The starting design is a nanobody directed at a putative bacterial gamma-glutamylcyclotransferase, with both chains numbered sequentially rather than by an antibody scheme.

Target: MADIFTYGSLMYTPVWNTVASGGYKKSFATLENYVRRAVINQEYPVVLPQKNSVGVKGVVYFAVNQTDIRRLDEFEGIYYIRKREPVILENMKTIHAEVYILNDIYSAIASDEEWDQSHFEKSGITIFLTNYNGFSR

Starting nanobody: QVQLQESGGGLVQAGGSLRLSCAVSGIIFSKYPMYWYRQAPGKQRELVAIIVTETTTKYADSAKGRFTISRDNTKNTVYLQMDNLKPEDTAVYYCNAVNRFASYWGQGTQVTVSS

Predicted starting complex, target first:
């Protein structure tokens, strides 16, 4: 089991429910020393290390079982590596959660632009789920 | 079936030029970032250049100013123009197509630069 910090598509129930089958408690959290960037021509983001940043706001899911972690690993794919990082809960406690960060070898896919979360909520979820389920491989 | 086929390698004198091509089938080419890697004898495979869109590219330090990556989405082909070639550029060159879920490799094309 592990606590999983999410900062993009997995924050949203329609996306989470396509991947995980277990029920988990969740809370808002902040990941420090990272910035969130849009992936070029995609509806989803990555996080990159950036010292002294304001941090990345997201959602932590608690005690995610190993079966669902394997499903999350498959869902995230090869652009990401899962790394244990401190995150700060709303009550100011720090926990160590696992975070999907951009694998450095794919750094060129990250744009300089912040991920547009409002766009994702409005229309990007549908686009993302269509591309995820209907990918031409 | 995904296929990547490199071509354009060969023997060239130092200071000369070559253009490598990689023809791609079996994927929606315009959706894939494309990479050129190379591997010299006894060395690890190393990145040479990346093209994400027709205008978004990145180069290894060894390639900057001498190599140009480009793509033609109508021909499903990525190119590597190599100018001012040096003996140190001698390697097998591989093209690589990567998306979020999959990575596909070509068989490679030999580039040999004589002094």
């Amino acid at each position: 089991m592990a606590d999983i910090f999410t900062y993009g598509s997995l924050m949203y129930t329609p996306v989470w429910n396509t991947v995980a089958s277990g029920g988990y408690k969740k809370s808002f959290a902040t990941l420090e020393n990272y910035v969130r960037r849009a992936v070029i021509n995609q509806e989803y983001p990555v996080v990159l290390p950036q010292k002294n940043s304001v941090g990345v706001k997201g959602v932590v899911y608690f005690a995610v079982n190993q079966t669902d972690i394997r499903r999350l690993d498959e869902f995230e794919g090869i652009y990401y590596i899962r790394k244990r990082e401190p995150v700060i809960l709303e009550n100011m406690k720090t926990i160590h959660a696992e975070v999907y960060i951009l694998n450095d070898i794919y750094s060129a896919i990250a744009s300089d632009e912040e991920w547009d979360q409002s766009h994702f909520e409005k229309s990007g979820i549908t686009i993302f789920l269509t591309n995820y389920n209907g990918f031409s491989r | 079936q995904v296929q990547l086929q490199e071509s354009g390698g060969g023997l060239v004198q130092a200071g000369g030029s070559l253009r490598l091509s990689c023809a791609v089938s079996g994927i929606i080419f315009s959706k894939y970032p494309m990479y050129w890697y190379r591997q010299a004898p006894g060395k690890q495979r190393e990145l040479v250049a990346i093209i994400v869109t027709e205008t978004t590219t990145k180069y290894a330090d060894s390639a900057k100013g001498r190599f140009t990556i480009s793509r033609d989405n109508t021909k499903n082909t990525v190119y590597l123009q190599m100018d001012n070639l040096k003996p140190e550029d001698t390697a097998v060159y591989y093209c690589n197509a990567v998306n979020r879920f999959a990575s596909y490799w070509g068989q490679g094309t030999q580039v040999t630069v004589s002094s």

The structures and effects described here come from a structural model and are plausible but untested predictions.

In CDR3, R100 forms a salt bridge with target E76 and hydrogen bonds to the surrounding backbone. F101 rests against target G77 and F135, and V98 against target I78 and Y106. CDR2 meets target I40, S107 and A108, while CDR1 reaches target Y106, S136 and R137.

## Step 1: F101W and S103L

Of the two, the starting design and the variant with F101W and S103L, the variant is the better predicted binder. Unlike phenylalanine, tryptophan has a ring NH to donate, and W101 hydrogen bonds to the backbone of target E74 and F75 while lying against target F75, Y132, F135 and S136. L103 only grazes target I78 and Y106. The contacts point to the tryptophan, though neither replacement is tested alone. Both enter the parent sequence, the best design so far.

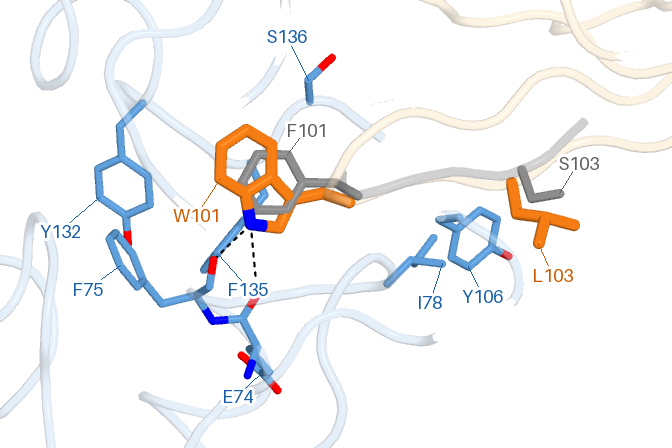
F101W and S103L near target E74, F75, Y106 and F135, with old side chains gray, new ones orange and target residues blue. These views use one predicted model apiece and draw its polar contacts as dashes; only those that persist from model to model count as bonds in the text.

## Step 2: R100F and L103W

My guess is that R100F with L103W greatly weakens binding. The model cannot place this variant reliably. In the parent sequence, R100 pairs with target E76 and lies against target Y44, Y79 and Y80. Phenylalanine offers neither charge nor side-chain hydrogen bonds, a likely cause, although the added bulk at 103 may contribute.

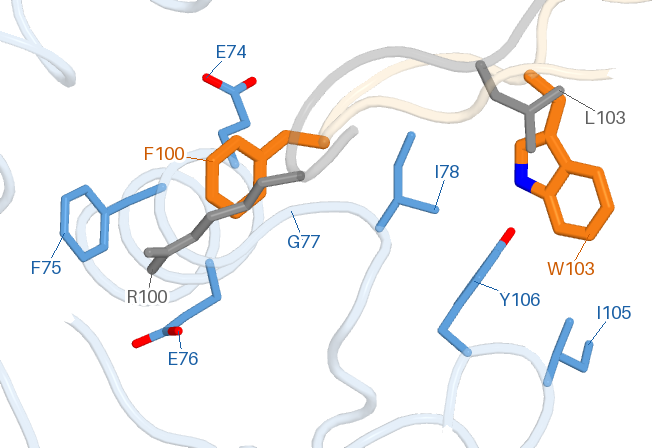
R100F and L103W laid onto the earlier pose, near target F75, E76, I78 and Y106.

## Step 3: V52W

If V52W is applied, binding is expected to stay about level. The larger CDR2 side chain keeps target I40 and A108 and adds I109. However, binder Y35 and I50 lose their contacts, and binder K58 trades its hydrogen bond to target S107 for one to the A108 backbone. Gains and losses seem to cancel, and valine stays.

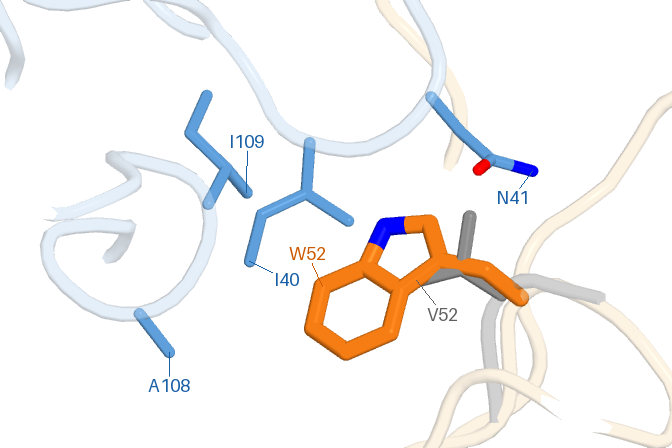
V52W near target I40, N41, A108 and I109, with the old binder laid onto the new pose.

## Step 4: R100W and Y104Q

Set against a variant with R100W and Y104Q, the parent sequence is by far the better predicted binder. No dependable pose emerges. Tryptophan can donate a hydrogen bond but cannot replace the salt bridge to target E76. The other replacement removes the tyrosine that bonds to the backbone of target R137, so the cost may be shared.

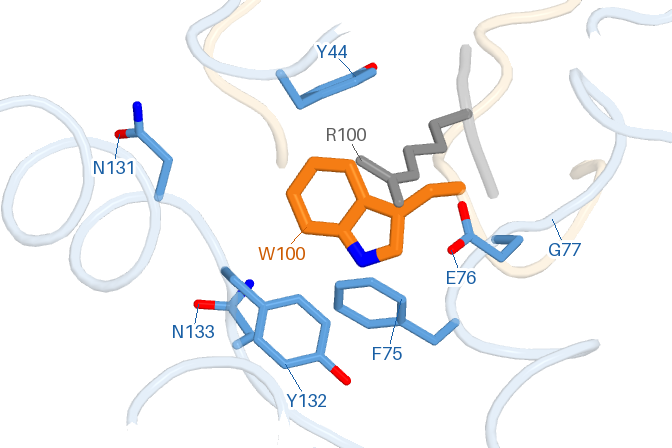
R100W near target Y44, F75, E76 and Y132.

## Step 5: Y35D and K58I

I expect Y35D with K58I to weaken binding severely. The model finds no convincing placement. Aspartate puts a charge where binder Y35 lay against target Y106, and isoleucine cannot make the hydrogen bond from binder K58 to target S107. Either could matter, and burying an unpaired charge would be particularly costly.

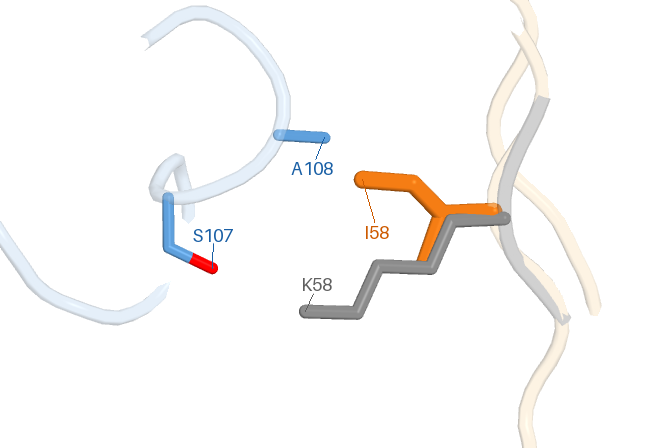
K58I laid onto the earlier pose, near target S107 and A108.

## Step 6: I27Q

With I27Q, predicted binding goes down. In the parent sequence this CDR1 position has no lasting contact with the target, and glutamine adds none. The losses lie elsewhere: binder Y35 leaves target Y106, K58 leaves target S107, and R100 leaves target Y80. The isoleucine may support the loop's shape, but local contacts do not explain the result.

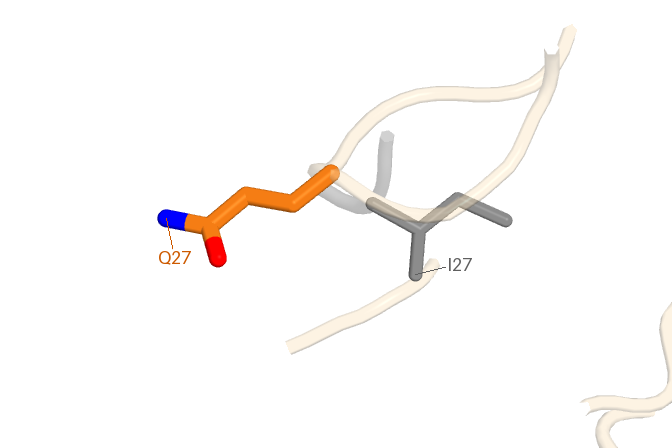
I27Q with the old binder laid onto the new pose and no target residue close enough to draw.

## Step 7: Y32L, R100W, W101V and L103F

Between the parent sequence and a variant with Y32L, R100W, W101V and L103F, the prediction strongly favors the parent. The variant's position on the target is unresolved. Binder Y32 and L103 made only glancing contacts, so I suspect the central pair: the charge facing target E76 is gone, as is the ring that bonds to the backbone of target E74 and F75.

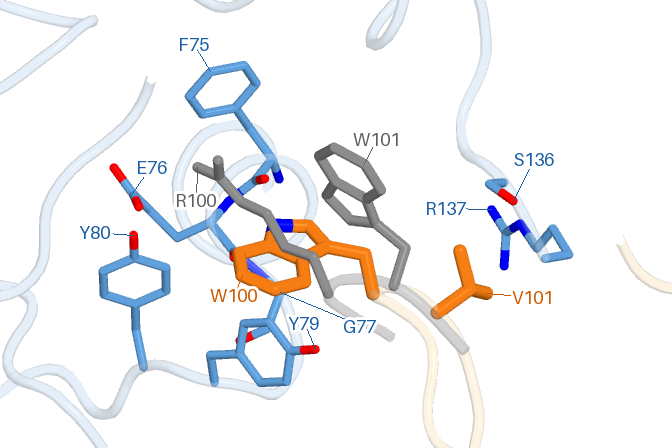
R100W and W101V laid onto the earlier pose, near target F75, E76, Y79 and S136.

## Step 8: R100K and L103W

My guess is that R100K with L103W costs a great deal of binding. Lysine keeps the salt bridge to target E76, but loses the hydrogen bonds to the backbone of target F75 and I78 and the contacts with target Y79 and Y80. Binder W103 finds no stable partner, and W101 loses its bond to target E74. Charge alone may be insufficient, since arginine's flat guanidinium group donates in more directions, but W103 could also be disturbing the loop.

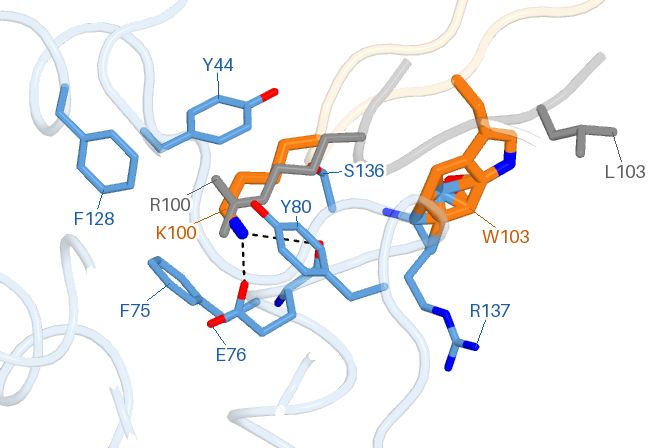
R100K and L103W near target Y44, F75, E76 and F128.

## Step 9: W101I and A102D

If W101I and A102D are introduced, binding is predicted to fall sharply. The model settles on no trustworthy arrangement. Isoleucine lacks the ring NH and broad face that W101 presents to target E74, F75 and Y132. Aspartate adds negative charge near an already acidic stretch of the target, where binder A102 just brushed target I78, S136 and R137. Both are plausible liabilities.

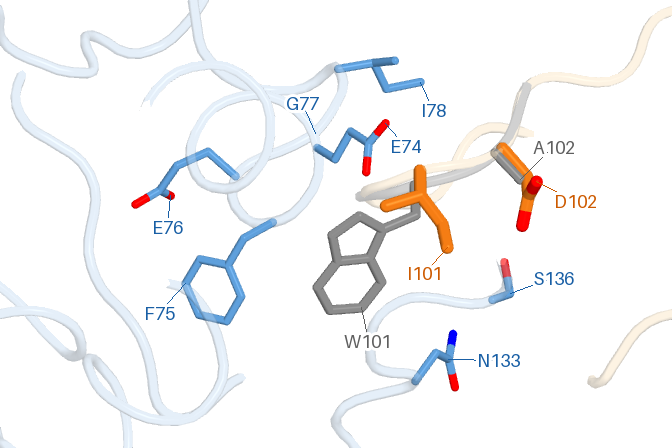
W101I and A102D near target E74, F75, E76 and S136.

## Step 10: Y35M and N99E

The parent sequence is predicted to bind better than a variant with Y35M and N99E. M35 keeps target Y106 and adds Y79, while E99 loses the asparagine's light contacts with target I78, Y79 and S136. The nanobody shifts, gaining hydrogen bonds to target Q42 and Y106, but R100 loses its bond to the target F75 backbone and V98 leaves target Y106. New peripheral contacts apparently do not make up for a disturbed CDR3.

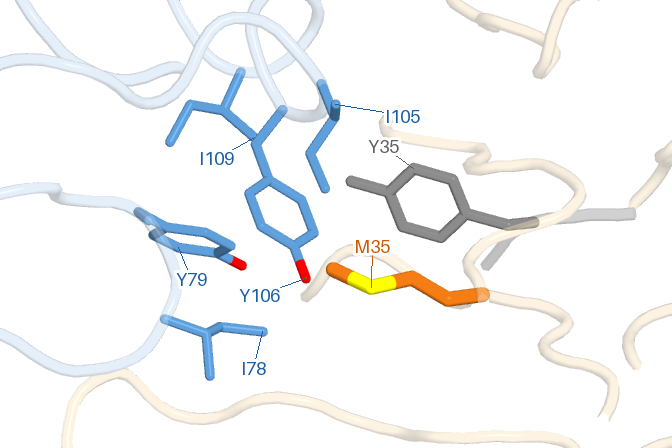
Y35M near target I78, Y79, Y106 and I109.

## Step 11: W101F and L103P

I expect W101F with L103P to weaken binding. Phenylalanine still meets target F75 and Y132, but gives up F135, S136 and the hydrogen bonds to the E74 and F75 backbone. This supports a role for the tryptophan NH, although proline, which just skims target I78, may also constrain CDR3 unfavorably.

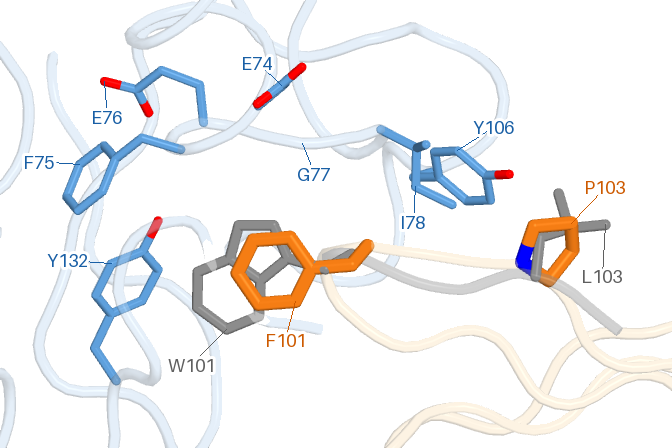
W101F and L103P near target E74, F75, I78 and Y132.

## Step 12: P33L and L103M

Applying P33L and L103M lowers predicted binding. Binder L33 presses against target I109, which proline only brushed, and M103 makes firmer contact with target I78. R100 even gains a backbone hydrogen bond to target Y79. These contacts do not account for the decline.

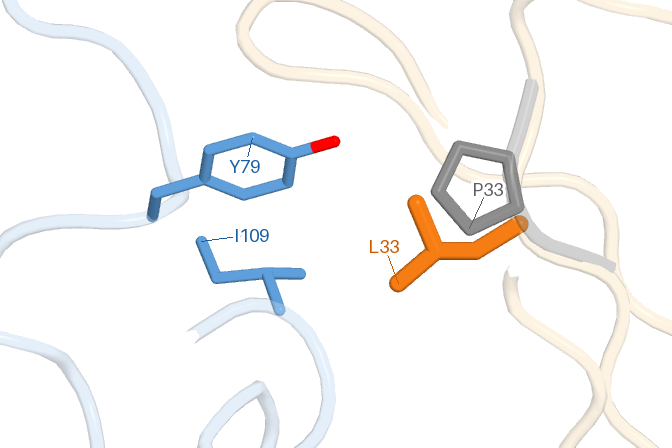
P33L near target Y79 and I109.

## Step 13: N99P and L103F

Compared with a variant carrying N99P and L103F, the parent sequence is much the better predicted binder. F103 sits against target I78 and Y106, but P99 retains only a faint contact with target Y79, and R100 loses target Y80. Proline removes a backbone NH and restricts the chain just before the arginine, so I suspect loop strain, though the replacements are not separated.

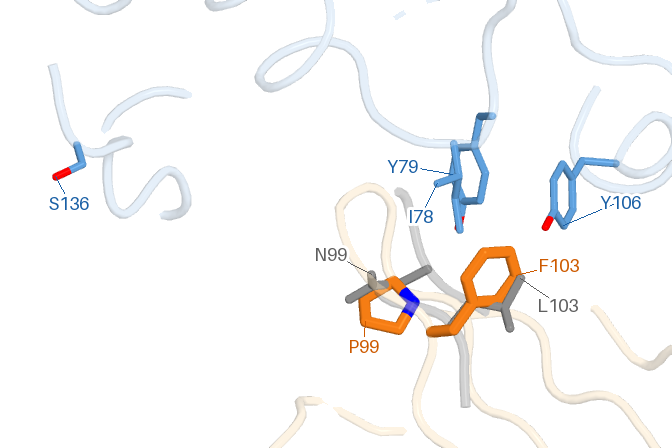
L103F and N99P near target I78, Y79, Y106 and S136.

## Step 14: P33V

My guess is that P33V strengthens binding. Valine grazes target Y79 and I109 just as proline did, while binder K58 loses its bond to target S107 and W101 its side-on contact with target F75. The contacts therefore do not explain the gain. A compact, branched residue may suit the strand at the base of CDR1. V33 joins the parent sequence.

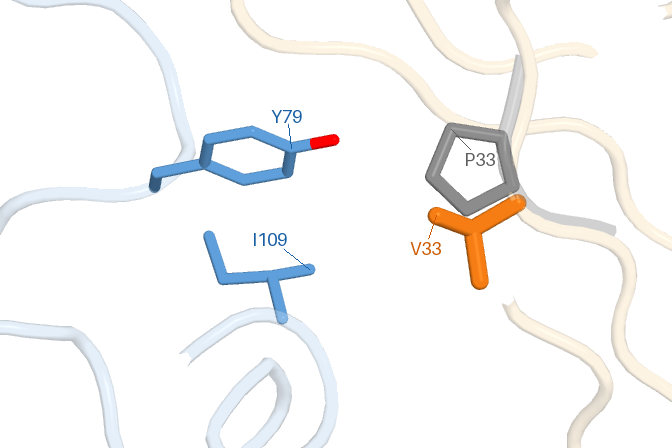
P33V near target Y79 and I109.

## Step 15: T55S

If T55S is applied, binding is expected to remain about the same. Neither residue holds a contact with the target, and this CDR2 replacement keeps the hydroxyl while removing only a methyl group. The parent sequence retains threonine.

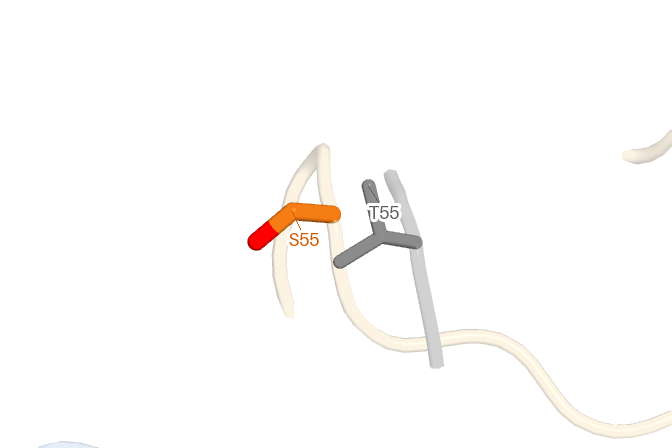
T55S, with no target residue close enough to draw.

## Step 16: Y32F, Y35L, V52W and T56I

Of the parent sequence and a variant with Y32F, Y35L, V52W and T56I, the variant is the better predicted binder. W52 keeps target I40 and exchanges A108 for N41, and I56 also settles against N41, where threonine only brushed I40. Binder F32, like the tyrosine, has no lasting contact, while L35 gives up target Y106 and binder I50 leaves target A108. The new CDR2 patch may be responsible, but V52W alone was neutral on an earlier parent, so the credit belongs to the combination. All four are kept.

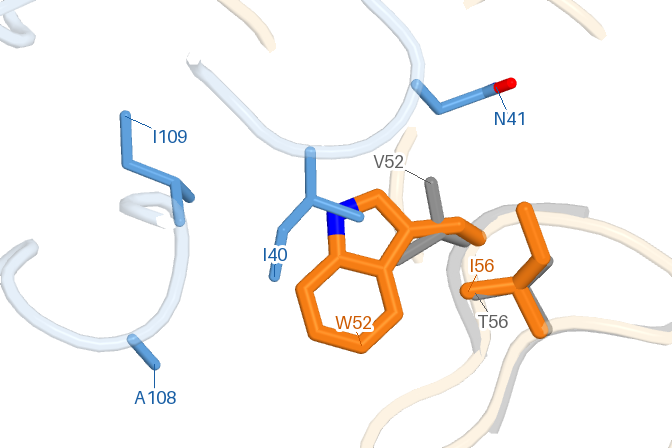
V52W and T56I near target I40, N41, A108 and I109, with the old binder laid onto the new pose.

## What the target wants

The best design carries Y32F, P33V, Y35L, V52W, T56I, F101W and S103L. It has a confidently modelled interface and is predicted to bind far better than the start.

Final nanobody: QVQLQESGGGLVQAGGSLRLSCAVSGIIFSKFVMLWYRQAPGKQRELVAIIWTETITKYADSAKGRFTISRDNTKNTVYLQMDNLKPEDTAVYYCNAVNRWALYWGQGTQVTVSS

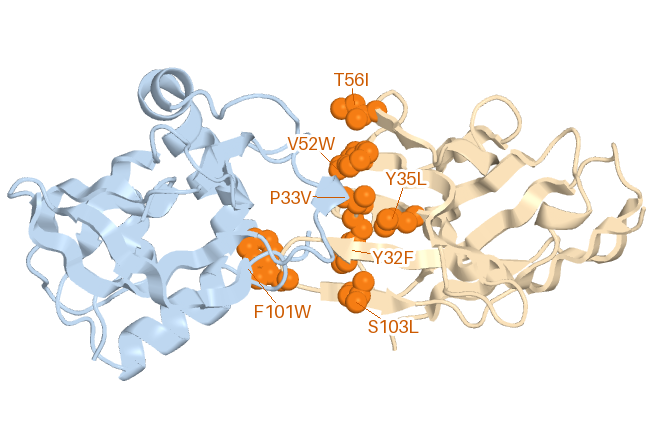
The final complex, with the target pale blue, the binder pale orange and side chains that differ from the start as orange spheres.

The predictions favor a binder anchored by CDR3 on the target stretch from E74 to Y79. They favor arginine at binder position 100, pairing with target E76 and bonding to the nearby backbone, and tryptophan at 101, bonding to the target E74 and F75 backbone and touching F135. Binder V98 supplies a small nonpolar contact with target Y106. Around this core, they favor valine at binder position 33 and, within the combination tested, tryptophan at 52 and isoleucine at 56 against the target I40 and N41 loop.

Every variant that replaces binder R100 or W101 fares worse, as do those with an acidic residue at 35, 99 or 102, proline at 99 or 103, or an aromatic ring at 103. All involve other replacements too, so these are cautions rather than isolated effects. Glutamine at binder position 27 is disfavored on its own despite making no lasting contact, and added contacts do not reliably improve predicted binding.